Q: What is the target, and where does the binder sit?

A: It is a flavodoxin, a small electron carrier, from Ectothiorhodospira. The site is an acidic stretch of helices and neighboring loops. Every structure and binding effect here is a computed prediction, with no experimental measurement behind it.

Q: The target sequence is MARIGIFFGTTSGNTRKVAKMIKKKFDDETMAKPLNVNRVSADDIAGYDYLIFGTPTMGSGQLPGLSADCEEESWEEFMPTLEEVDFSGKTVALYGLGDQVGYPDEFVDALMEIHDVVTDRGGRVVGSWPTEGYTFNSSQAVVDGAFVGLVLDQDNQSDQTEARLEQWLKQIAPDFDLPV

The starting binder is MTVEEALAKLNPEDQEVFLEIRAQLKAQGKSEKDLKFLHYFFVRDVKYGRRFDERYYDYFGLPR

Here is the predicted structure of the unmutated complex.
């Protein structure tokens, strides 16, 4: 079993694409193949001491899923299950996809929902990210002037995604014991 | 936050939607464990300042 688990929810496939970009940088002993949360159990999450979670934000500021008018189950349906996981002793890093131009008042809001479940269940969230370089009105995912995780915008800033991801992976490397 | 604390924070319309959905699920014989999803979505929506509205009838497969 790989040392690091990576789990994502997606609608358009961009969150999956980012998960694959992360996986490509590491061997199978370091990082597991990315899994869509609509195919996993609480035990799949609980088996890792190191986790990466990724999500888009829907236009209403919600996580994706059937209860947010998406066509498939996703984070919305998985969140009650995630809340049952004991995150004590686990280190978690988060990434969120948003559209800062189309949804400037709810920019990556859904990232905070995952953050709160993880921290409420005893987890340590690492990988806070600067708000510089983004233009938006408000985000629930900003704490003390920084995003609670990596923020990416595939709609308006897709050309910056690889560089942002490489920088972020270097930032979390000490906490995840990553070879960078 | 508890369900009771969340309920006290809502306007009467959203309170009524939650209470009606919970009553219908209980009438179907759902346990407190089975109601966990309802209670999660409810507390979460209140926490983040979102409406708890009739879309949840569709989600739980209930008549409006």
């Amino acid at each position: 079993m790989a040392r690091i688990g990576i789990f994502f929810g997606t609608t358009s496939g961009n969150t999956r694409k980012v998960a694959k970009m992360i996986k490509k940088k590491f061997d199978d002993e370091t990082m597991a193949k990315p899994l869509n949360v609509n195919r996993v159990s609480a035990d799949d999450i609980a088996g890792y001491d190191y986790l990466i979670f990724g999500t888009p934000t829907m236009g209403s500021g919600q996580l994706p899923g059937l209860s947010a008018d998406c066509e498939e189950e996703s984070w919305e349906e998985f969140m009650p299950t995630l809340e049952e996981v004991d995150f004590s002793g686990k280190t978690v890093a988060l990434y969120g996809l948003g559209d800062q131009v189309g949804y400037p008042d709810e920019f990556v809001d859904a990232l905070m929902e995952i953050h709160d479940v993880v921290t409420d269940r005893g987890g340590r969230v690492v990988g806070s990210w600067p708000t510089e370089g983004y233009t938006f009105n408000s985000s629930q995912a900003v704490v003390d002037g920084a995003f609670v995780g990596l923020v990416l915008d595939q709609d308006n800033q897709s050309d910056q995604t690889e560089a942002r991801l490489e920088q972020w992976l270097k930032q979390i490397a000490p906490d995840f014991d990553l070879p960078v | 936050m508890t369900v009771e604390e969340a309920l006290a924070k809502l306007n009467p319309e959203d309170q009524e939607v939650f209470l009606e959905i919970r009553a219908q699920l209980k009438a179907q014989g759902k346990s407190e464990k089975d109601l966990k999803f309802l209670h999660y979505f409810f507390v979460r929506d209140v926490k983040y300042g979102r409406r708890f509205d009739e879309r949840y009838y569709d989600y739980f497969g209930l008549p409006r």

How do they meet?

A: Mostly through the binder's third helix, with help from a loop and the fourth helix. In what follows, residues numbered below 60 are the binder's, and the rest are the target's. Each round mutates the baseline, the best design so far.

Q: The opening round is F37→L, in the third helix, where the ring rests on P80. What happens?

A: It is expected to help greatly, and becomes the baseline. Leucine touches both E77 and P80, while Y40 gains a hydrogen bond to E113. The smaller side chain probably lets the helix settle better.

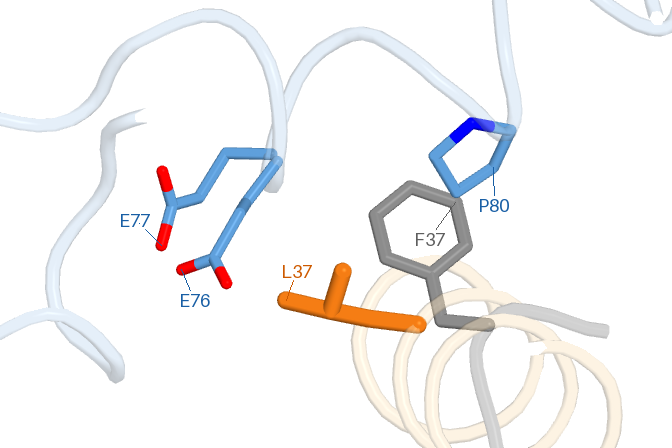
F37→L beside E76, E77 and P80, with the old side chain gray, the new one orange and target residues blue. The close-ups each come from a single predicted structure, whose polar contacts are dashed; a bond that most other predictions lack is treated as absent in the text.

Q: Next come K26→I in the second helix and Y56→M in the fourth. Neither original keeps contact with the target.

A: The pair is expected to help and is kept. M56 only grazes S67, and I26 makes no lasting contact. K47 gains a salt bridge to D120, but neither mutation can be credited alone.

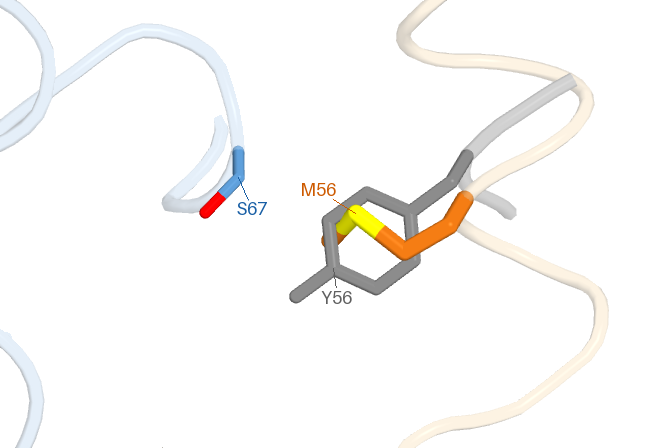
Y56→M near target S67.

Q: What about F41→Y and Y59→Q? F41 lies against S67 and E76; Y59, in the fourth helix, covers L66 and S67 and hydrogen-bonds to E77.

A: These are expected to hurt, so the baseline stays. Y41 bonds to E76's backbone and touches P80, Q59 hardly reaches the target, and the binder shifts. Losing the broad ring at 59 may contribute.

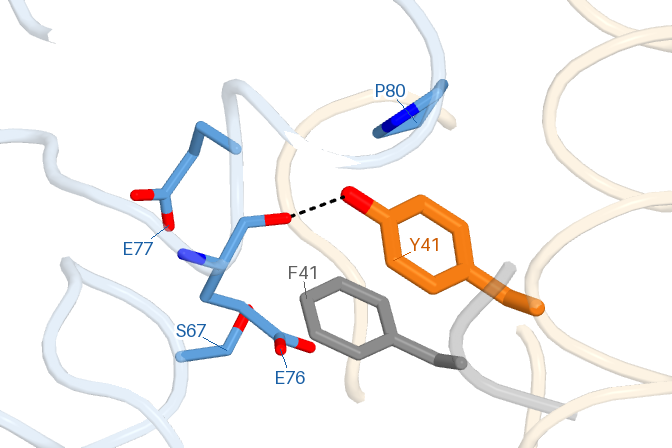
F41→Y with target S67, E76, E77 and P80.

Q: And Y40→F with Y59→N? Y40 touches E76, M79 and P80 and hydrogen-bonds to E113.

A: This pair is expected to hurt, and is dropped. F40 lacks the hydroxyl for E113 and lies toward E83 and V117, while N59 keeps only L66. The binder moves, perhaps because both tyrosines help position it.

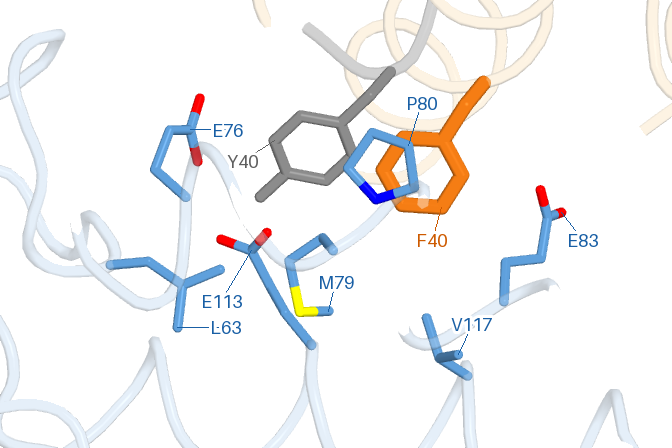
Y40→F among target M79, P80, E83, E113 and V117.

Q: How does Y48→R fare? This tyrosine lies against E113 and Q140, hydrogen-bonds to D116, and has a backbone hydrogen bond with Q140.

A: It is expected to hurt badly and is discarded. Arginine pairs with D109 and E113 and bonds to G61's backbone, but neighboring K47 loses its salt bridges. Even on an acidic surface, added charge apparently cannot replace this ring's fit.

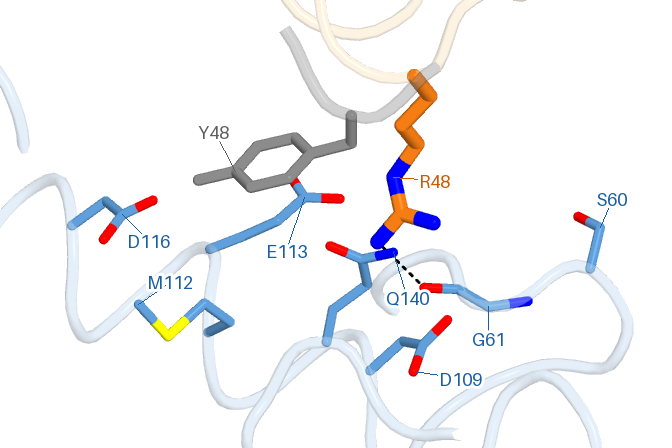
Y48→R with target G61, D109, E113, D116 and Q140.

Q: Consider K47→I and R50→Q. K47 pairs with D116 and D120. R50, in the loop, touches Q62, pairs with E113 and bonds to G61's backbone.

A: They are expected to hurt and are not kept. Neither replacement holds on to the target, and Y48 loses some contact too. Removing positive charges beside these carboxylates is the likely cost.

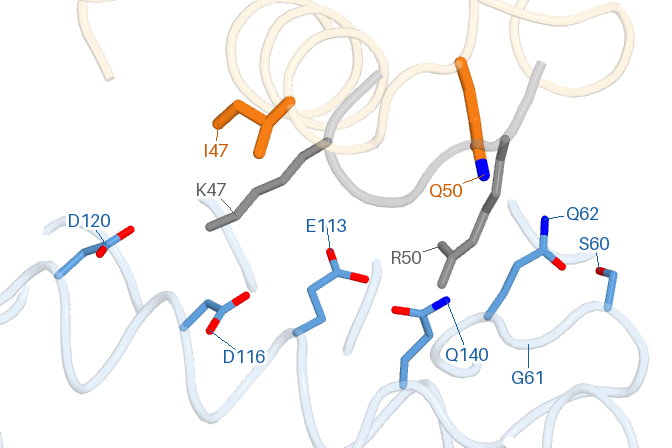
K47→I and R50→Q near target G61, Q62, E113, D116 and D120.

Q: Now D14→E and K33→R. D14, in the second helix, has no stable contact, while K33, in the third, brushes E73.

A: Together they are expected to help, giving a new baseline. R33 forms a salt bridge with E73, and E14 stays off the interface. Arginine's reach is a plausible reason, though the pairing leaves that open.

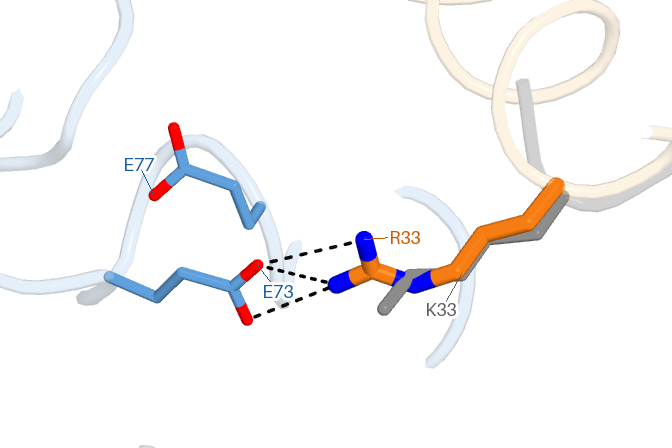
K33→R beside target E73 and E77.

Q: What of K36→Y and K47→R? K36 pairs with E84, and K47 with D116 and D120.

A: This is expected to hurt severely, leaving the baseline in place. Y36 touches P80 and hydrogen-bonds to E83 but gives up E84. R47 keeps only D120, and R33 loses E73. The depleted charge pairing probably matters.

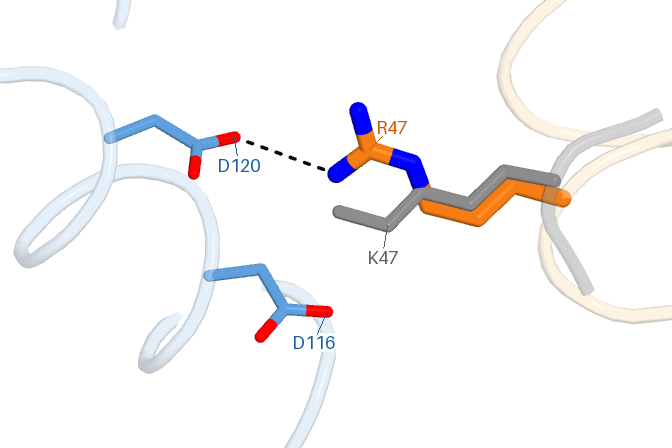
K47→R with target D116 and D120.

Q: Then R44→K, where the arginine forms salt bridges with E76 and E113?

A: It is expected to hurt, so arginine stays. Lysine reaches the same partners, and the contacts offer no explanation. Arginine's broader charged group may span the glutamates better.

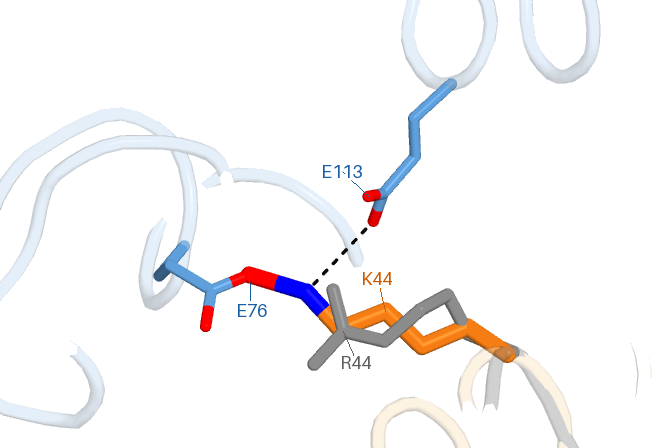
R44→K with target E76 and E113.

Q: What does Q15→R do, at a second-helix position without lasting target contact?

A: It is expected to make little difference and is not adopted. R15 finds no partner either, so its charge seemingly goes unused.

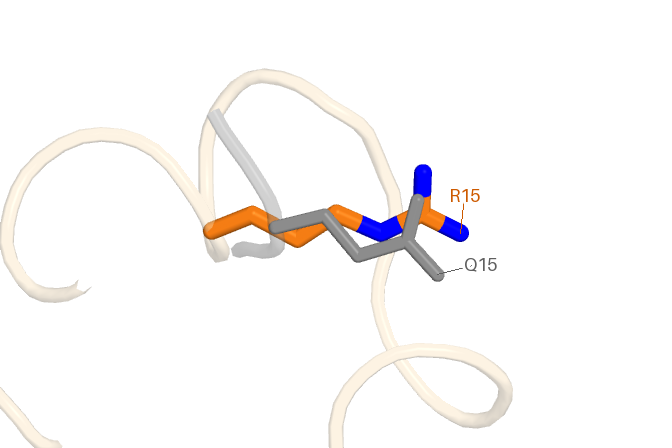
Q15→R with the old binder overlaid on the new pose and no target residue close enough to draw.

Q: Take M1→H and L37→K. The N-terminal methionine touches E83 and bonds to it through its backbone; L37 rests on E77 and P80.

A: The combination is expected to hurt and is set aside. H1 adds a hydrogen bond to E83. K37 pairs with E73 but leaves P80, which may prefer a nonpolar neighbor.

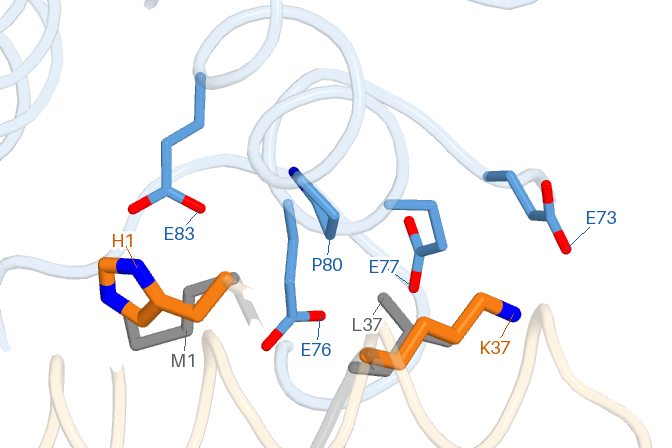
L37→K and M1→H with target E73, E77, P80 and E83.

Q: And L37→F with M56→Y? L37 meets E77 and P80, while M56 skims Q62, S67 and E76.

A: They are expected to hurt substantially, and the baseline holds. F37 keeps leucine's partners and Y56 grazes S67, but Y40 loses E113. This echoes the opening round, suggesting that a ring at 37 unsettles Y40, although Y56 may share the blame.

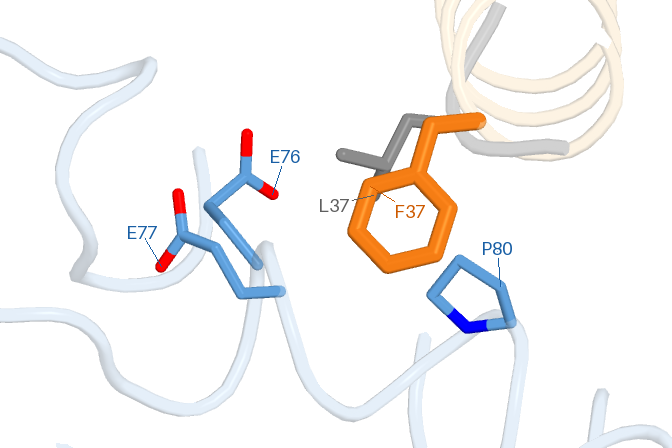
L37→F beside target E76, E77 and P80.

Q: How about V17→I, in the second helix, with no regular target contact?

A: It is expected to leave binding about the same, and valine stays. Isoleucine also remains off the interface.

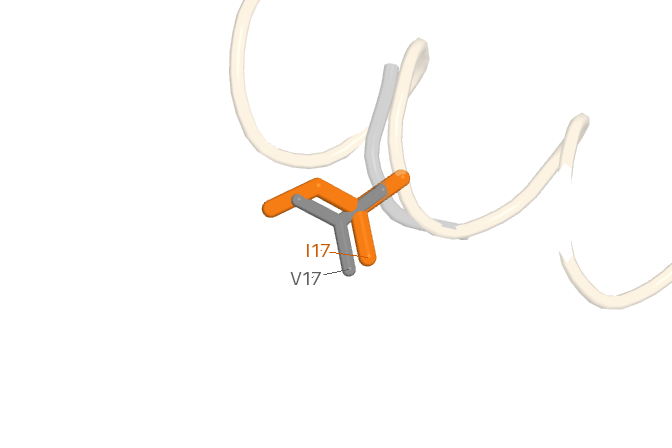
V17→I, with no target residue near enough to draw.

Q: Next are R33→K and R50→Y. R33 pairs with E73, and R50 bonds to G61's backbone.

A: These are expected to hurt and are left behind. K33 keeps the E73 bridge, but Y50 finds no stable partner, and Y48 no longer lies against Q140. That points tentatively to position 50.

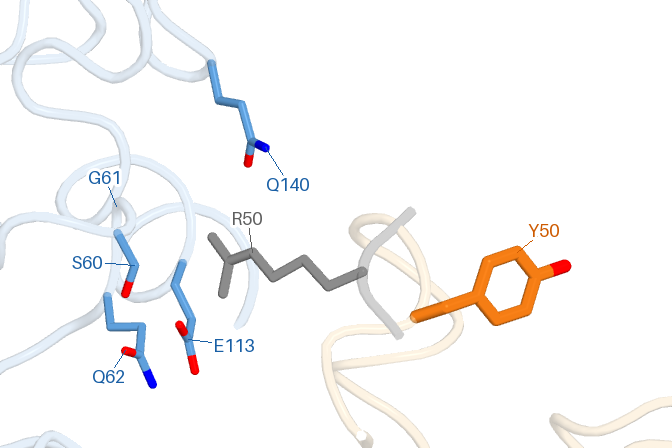
R50→Y near target S60, G61, Q62, E113 and Q140.

Q: What about L10→A in a loop, with V17→I and R22→E in the second helix? None keeps contact with the target.

A: The trio is expected to help and becomes the baseline. The replacements also stay off the interface, while Y40 regains E76 and Y59 its bond to E77. Those changes also accompanied the neutral Q15→R, so they do not explain the gain. V17→I did little alone, hinting at the other mutations or the combination.

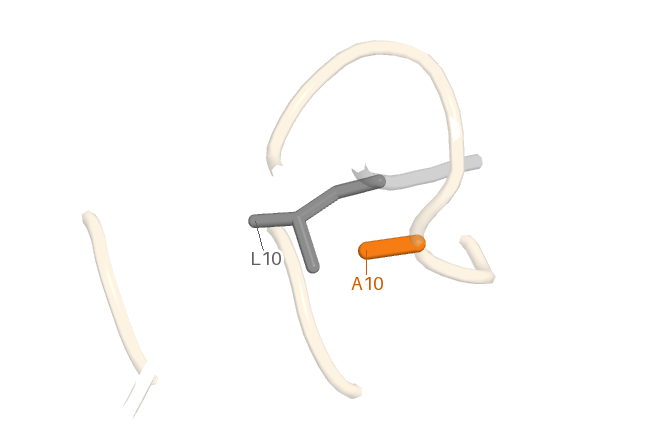
L10→A with the old binder overlaid on the new pose and no target residue within drawing range.

Q: And Y40→M with F41→Y? Y40 touches E76 and M79 and bonds to E113; F41 lies against S67 and E76.

A: The pair is expected to hurt heavily and is not retained. M40 touches E76 and P80 but loses M79 and E113. Y41 hydrogen-bonds to E77, while Y59 loses that bond, suggesting the hydroxyls compete.

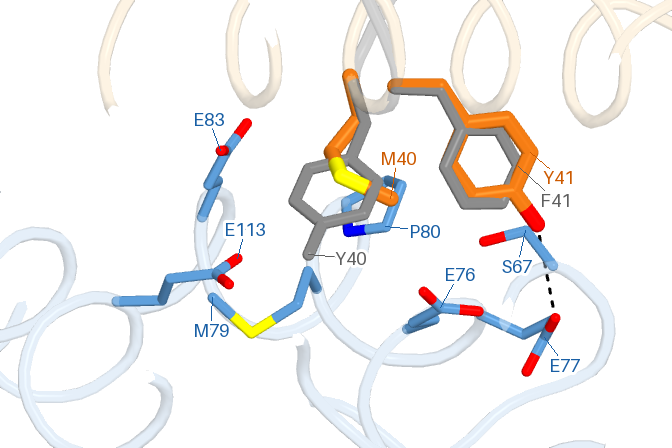
Y40→M and F41→Y with target S67, E76, E77, M79, P80 and E113.

Q: Which design comes out best?

A: The one carrying L10→A, D14→E, V17→I, R22→E, K26→I, K33→R, F37→L and Y56→M, predicted to bind far better than the start.

Its sequence is MTVEEALAKANPEEQEIFLEIEAQLIAQGKSERDLKLLHYFFVRDVKYGRRFDERMYDYFGLPR

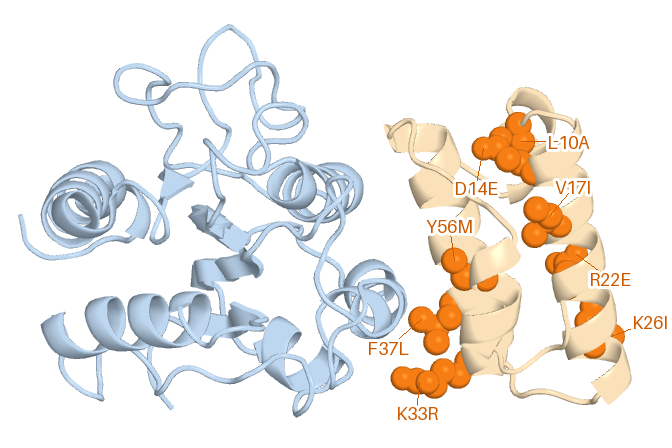
The final complex, with the target pale blue, the binder pale orange and side chains differing from the start as orange spheres.

Q: What does this target want from a binder?

A: The predictions favor a fitted nonpolar and aromatic center: L37 on E77 and P80, F41 on S67 and E76, and tyrosines at 40, 48 and 59 that combine ring contact with hydrogen bonds to E113, D116 and E77, respectively. Around these they favor positive side chains facing acids: R33 at E73, K36 at E84, R44 at E76, K47 at D116, and R50 at E113 and the G61 backbone.

They disfavor phenylalanine at 37, lysine at 44 and arginine at 48. On weaker evidence from paired mutations, they also disfavor tyrosine at 41, replacing Y40 or Y59, and removing the surrounding charges. A new salt bridge is a poor trade when it displaces a well-seated side chain.